Editing a minibinder against a chromo domain-containing protein

The target, from an Astrocoeniina chromo domain-containing protein: MSDLVGFEVPKMDWTPGPDLLTRFKRFRQKCELLLDGPLKARDGTQKCKYVLLWSGDYGIDLFNTWSLTEDQQKDLKEYWKRFEDHVKPQANHILNRYYLRGLKQNNRP

The starting minibinder: SDEAVYQQIIMAIELLADNADDPKIQRELKRFLRRVERHRAAGDPITRRILREFARELAEIKEEAEDLPDEEFKVEISLALVQLQELVEEAEQ

Folding the sequences together gives this model.
């Protein structure tokens, strides 16, 4: 196979919005297709680097804020957790802020 | 940011160099890595022209690797080239 083998390079769209979590889950699925297929023999450290690489410059900027230990940098589950927390808390923070700011702040009868 | 793009490109080349079994290909990838690192250290902005130069060099290394038996490496270098070409196109938009 001298050209692409029919795989697209996974690409994460970090644009804020209601479908951000869905886009992340799709990105993860595309990554896993490559990591469990043509790249299955690569070790966890290299698989983590591929996920970071495919996440783009925004994902790399996020990684640079995480200050992961050497052991965490080798654990793909840590990357998935950190990325998911980033896309989930934005949705949850908006909802939580709305709920806390509403007239239902019962700490002030 | 330009720094994150340099880090992205450097990481891609480092992955390929780590996985290249052929000493000639590995040596060329390490030379390419040093070239990119010199641009980063010089503070050169990420432009369409510099990305095209990087893509051209990677494409030349990929062509030299085509006869190697390592199919996984050939997939990896192909994916890296596609991603670098996408960066070129994004810089042109």

The target site combines helical residues, including Lys49, Tyr50, Leu53, Asp57 and Ile60, with loop residues such as Phe7, Val9, Leu39 and Arg42. The binder meets it mainly through helices 1 and 4. All structures, and all judgments of whether binding rises, falls or holds, are computed rather than measured. Each design is built from and compared with the best so far, the incumbent.

Q: What is the predicted consequence of Q7L/Q8N for target engagement?

A: Probably weaker engagement. In binder helix 1, Gln7 hydrogen-bonds to target Asn64 and rests against Ile60, while Gln8 lies against Leu53 and Ile60 and bonds to the Leu53 backbone. Leu7 makes no lasting contact, and the shorter Asn8 only grazes the target. Lost polar reach may explain the drop, though either edit could be responsible.

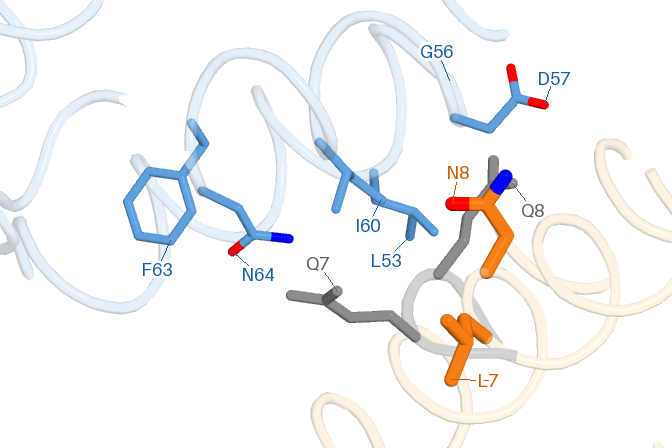
Q7L/Q8N, with old side chains gray, new ones orange, and target residues including Leu53, Ile60 and Asn64 blue. Each close-up shows one of several predicted models, with close polar atoms joined by dashes; the text goes by what most predictions agree on, which may be fewer bonds.

Q: True or false: M11I/Q83H would favor binding.

A: True, as predicted, and this design becomes the incumbent. Met11 in helix 1 nestles against target Lys49, Leu52 and Ile60, whereas Ile11 only brushes Lys49, Leu53 and Ile60. In helix 4, His83 keeps Gln83's contact with target Leu53 but loses Val9 and a backbone hydrogen bond. These sparser contacts do not explain the gain, and neither edit is tested alone.

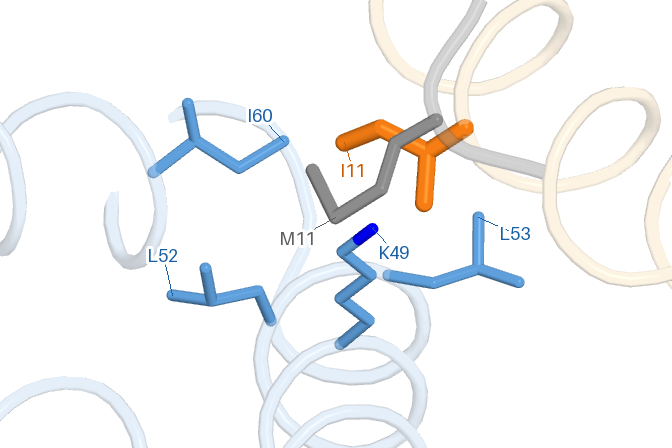
M11I beside target Lys49, Leu52, Leu53 and Ile60.

Q: Would you expect Q8N/F73M to help the binder engage the target?

A: No, it is expected to hinder engagement greatly. Asn8 bonds to the target's Leu53 backbone but retains only Ile60 from Gln8's packing against Leu53, Gly56 and Ile60. In helix 4, Met73 loses Phe73's faint touch on target Arg42. The binder shifts, giving up contacts with target Pro38, Leu39 and Tyr50. Both Asn8 designs suffer, but each carries another edit.

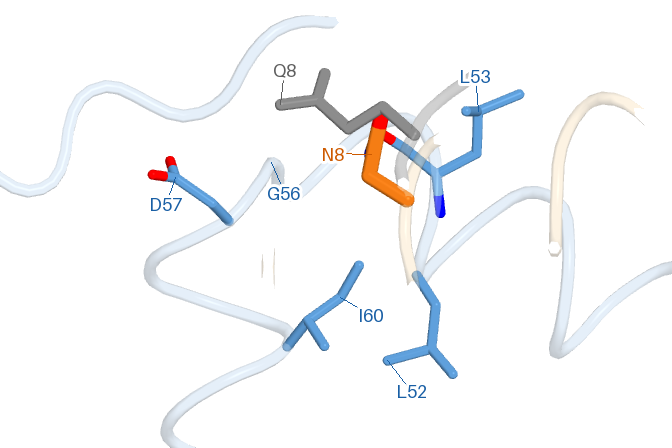
Q8N near target Leu53, Gly56 and Ile60.

Q: Does the Q7F/E76R variant gain or lose predicted affinity?

A: It loses heavily, and no reliable bound arrangement emerges. The incumbent's Gln7 only skims target Ile60, but Glu76 in helix 4 forms a salt bridge with target Arg42, hydrogen-bonds to Tyr50 and leans on Leu39 and Tyr50. Arginine there would plausibly repel Arg42, although Phe7 in the binder may also contribute.

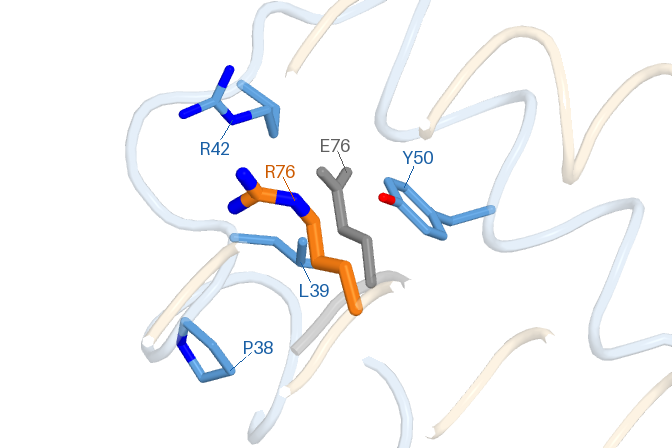
E76R with target Pro38, Leu39, Arg42 and Tyr50.

Q: Is V75F positive, negative or null for predicted affinity?

A: Null, most likely, so the incumbent stays. Val75 in helix 4 sits against target Phe7 and Pro38, and the larger ring also reaches Leu39. This nonpolar patch seems to accept extra bulk without rewarding it.

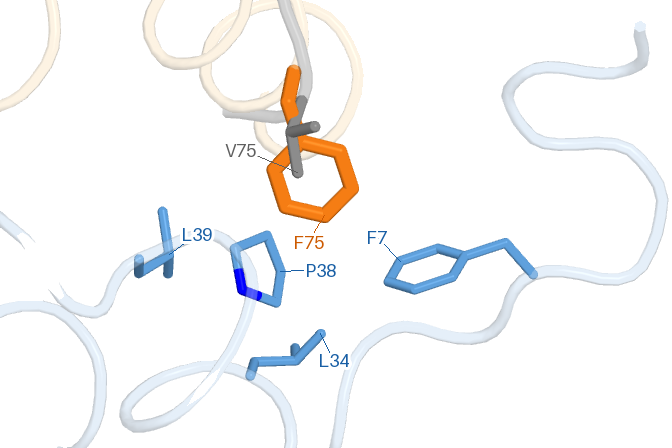
V75F among target Phe7, Leu34, Pro38 and Leu39.

Q: What happens to binding in the E76S/L79H variant?

A: It is predicted to fall sharply. Serine loses Glu76's bonds to target Arg42 and Tyr50 and merely grazes Leu4. Also in helix 4, Leu79 lies against target Phe7 and Leu34, while the more polar His79 meets Val9 instead as the binder moves. Losing the charge pair, the hydrophobic fit or both could be the cause.

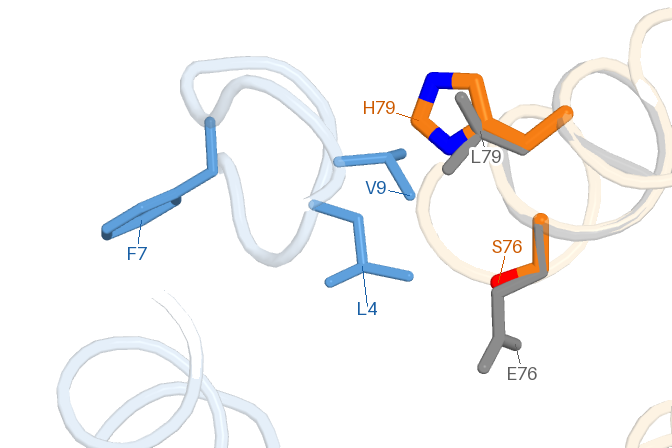
E76S/L79H near target Leu4, Phe7 and Val9, with the incumbent laid onto the variant's pose.

Q: How is A12G/E76Q predicted to affect engagement?

A: Probably far weaker engagement, with no dependable placement of the binder. Glycine removes the helix 1 methyl group that touches target Leu53, and it tends to loosen helices. Glutamine keeps Glu76's shape but lacks the charge that pairs with target Arg42. Either loss could matter.

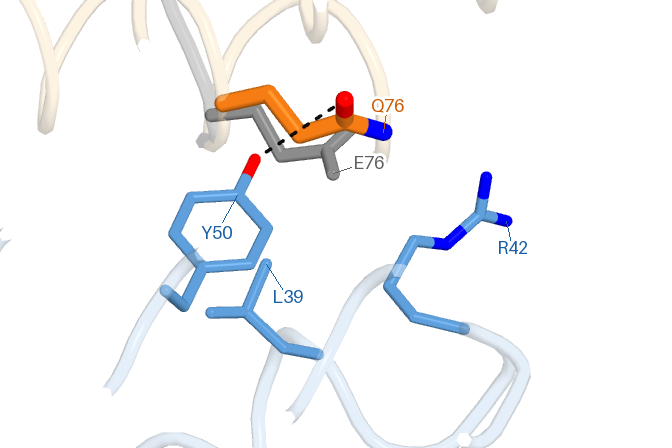
E76Q beside target Leu39, Arg42 and Tyr50.

Q: True or false: Q7I/A12N would favor binding.

A: False; it is predicted to disfavor binding strongly. Ile7 loses Gln7's slight contact with target Ile60. Asn12 still meets target Leu53, as Ala12 does, and binder Ile11 now settles against it too. The contacts say little about so large a drop, though a polar amide may suit that leucine poorly.

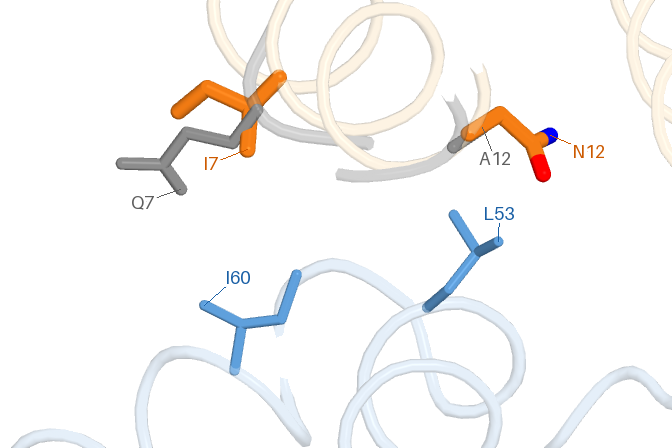
Q7I/A12N near target Leu53 and Ile60.

Q: Should D18F/N19W help the binder engage the target?

A: No, it should hinder engagement severely, as the prediction finds no trustworthy complex. In helix 1, Asp18 lightly touches target Gln46 and Lys49, while Asn19 hydrogen-bonds to Gln46 and lies along Arg42. Large aromatics may crowd this polar area, but their effects cannot be separated.

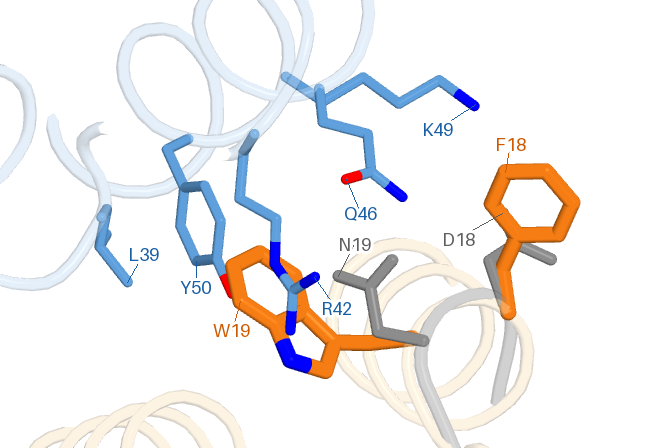
D18F/N19W near target Arg42, Gln46 and Lys49, with the variant laid onto the incumbent's pose.

Q: Does V82T gain or lose affinity against the incumbent?

A: Neither; predicted affinity is roughly conserved, and the edit is not kept. Val82 in helix 4 contacts target Leu4 and Val9, and threonine retains Val9. Its similar branched shape apparently suffices.

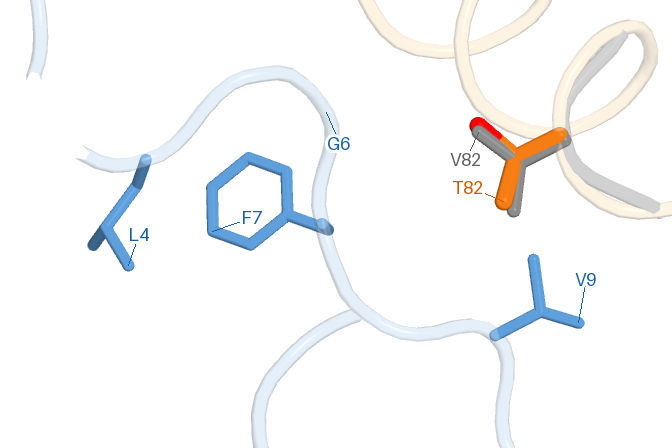
V82T with target Leu4, Phe7 and Val9.

Q: How would you rate L79E for affinity: positive, negative or null?

A: Strongly negative in the prediction. Glu79 gives up leucine's fit against target Phe7 and Leu34 and only brushes Val9. Binder Glu14 gains a salt bridge to target Lys49, but Gln8 leaves target Leu53 and Val75 leaves Pro38. This lone edit, consistent with the His79 design, suggests that the patch needs a hydrophobic partner.

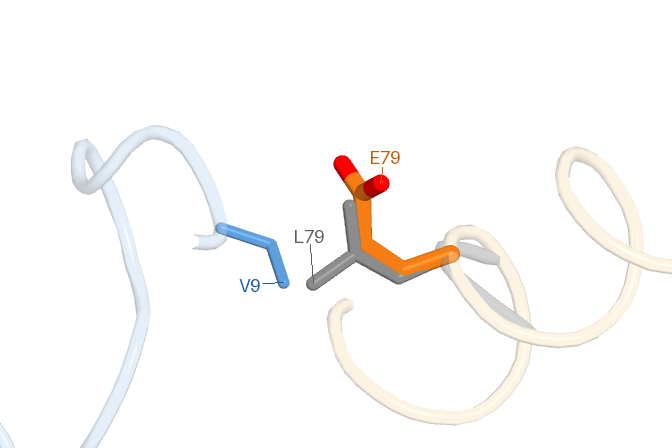
L79E near target Val9, with the incumbent laid onto the variant's pose.

Q: What happens to binding with V5A?

A: It is predicted to stay about level, leaving the incumbent in place. Valine and alanine at this early helix 1 position both make only glancing contact with target Asp57, so trimming the side chain presumably sacrifices little.

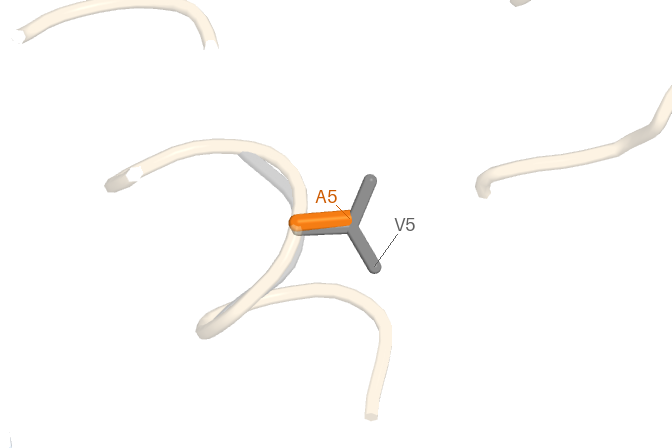
V5A, with no target residue close enough to be drawn.

Q: What consequence is predicted for E76V?

A: Probably much weaker engagement, and no credible docked position is found. Valine can neither pair with target Arg42 nor hydrogen-bond to Tyr50. This edit alone is enough for the collapse, which supports a central role for the glutamate's carboxylate.

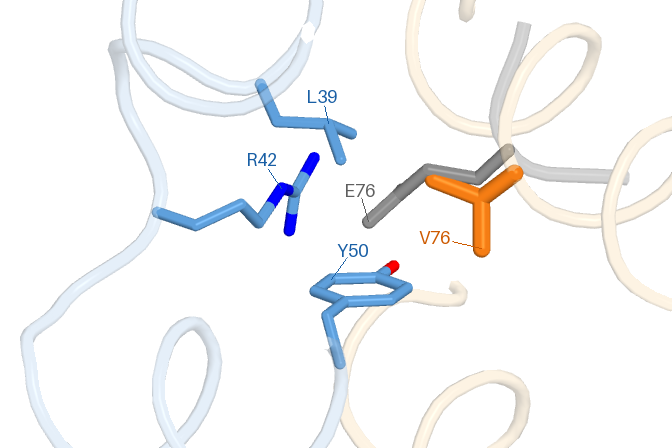
E76V facing target Leu39, Arg42 and Tyr50.

Q: True or false: A4N/E76L would favor binding.

A: False; predicted binding is far worse, and the binder's placement is again uncertain. Asn4 replaces a helix 1 alanine that rests against target Asp57. Leu76 could in principle cover target Leu39 but offers no polar group to Arg42 or Tyr50. The result fits the other Glu76 replacements and leaves Asn4's effect unknown.

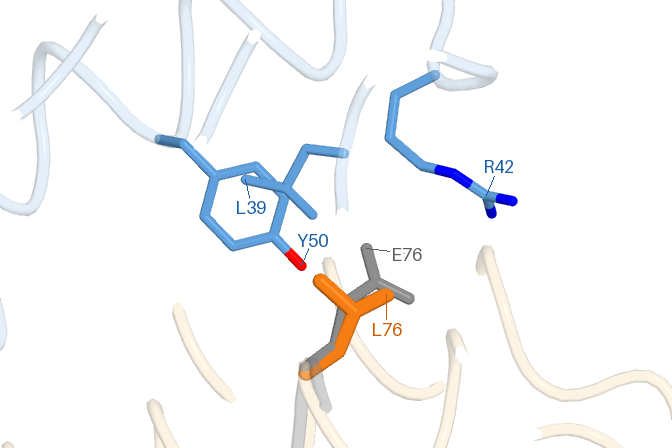
E76L alongside target Leu39, Arg42 and Tyr50.

Q: Would you expect E90D to help engagement?

A: No, modelled engagement seems essentially unaffected, and the incumbent stands. Late in helix 4, aspartate preserves Glu90's salt bridge with target Lys11, so either acid appears to reach. Binder Leu79 loses contact with target Leu34 at no evident cost.

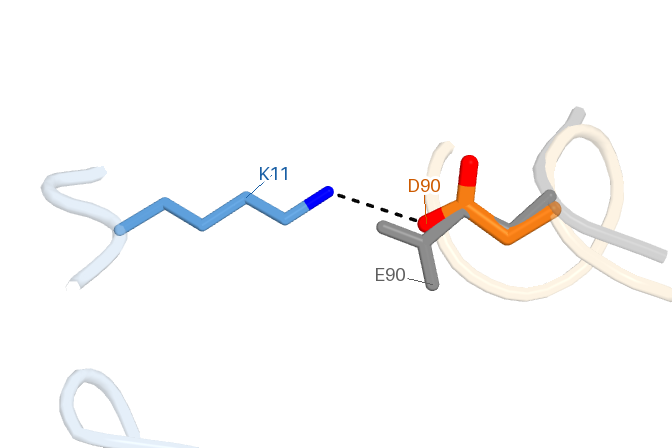
E90D opposite target Lys11.

Q: Does the V5T variant gain or lose affinity?

A: It gains predicted affinity and becomes the incumbent. Where Val5 hardly reaches target Asp57, Thr5 hydrogen-bonds to it through both side chain and backbone. Since alanine makes little difference here, the likely benefit is a hydroxyl that can donate to the carboxylate.

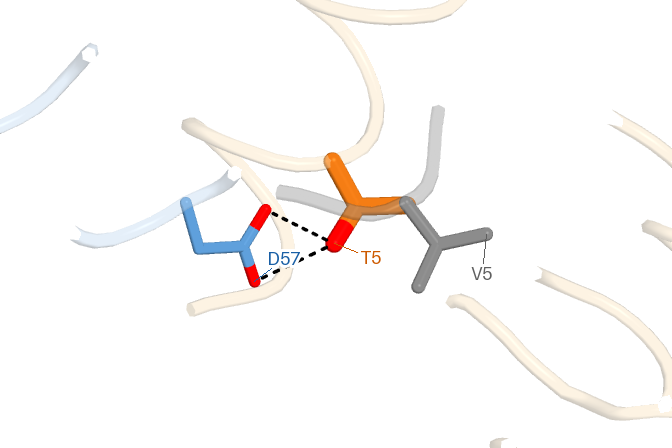
V5T next to target Asp57.

The best design overall carries V5T/M11I/Q83H and is predicted to bind far better than the start, with a confidently modelled interface: SDEATYQQIIIAIELLADNADDPKIQRELKRFLRRVERHRAAGDPITRRILREFARELAEIKEEAEDLPDEEFKVEISLALVHLQELVEEAEQ

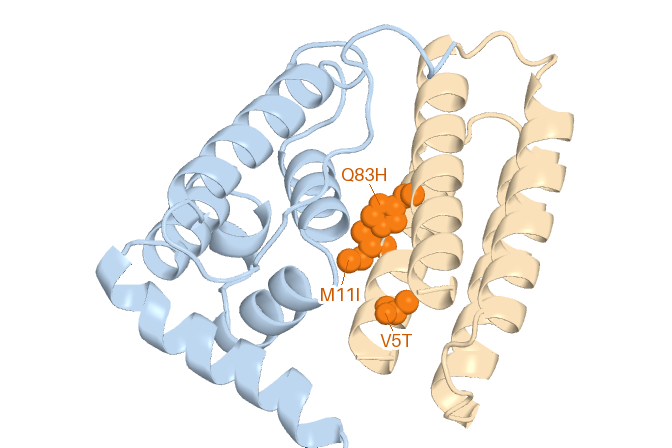
The final complex, with the target pale blue, the binder pale orange and side chains that differ from the start as orange spheres.

On binder helix 4, the predictions favor Glu76 facing target Arg42 and Tyr50, and hydrophobic Leu79 against target Phe7 and Leu34. There is more latitude nearby: valine or phenylalanine at 75, valine or threonine at 82, and either acid at 90.

On helix 1, they favor threonine's hydrogen-bond donor at 5 for target Asp57. Ile11, by target Lys49 and Leu52, is favored jointly with helix 4's His83, which meets target Val9, Leu53 and Trp54 in the final model. Binder Leu15 lies against target Gln46, Lys49 and Tyr50 but is untested.

The clearest things to avoid are neutral or positive residues at 76 and polar ones at 79. On evidence from paired edits only, the predictions also favor keeping glutamines at 7 and 8 and alanine at 12, and avoiding bulky aromatics at 18 and 19.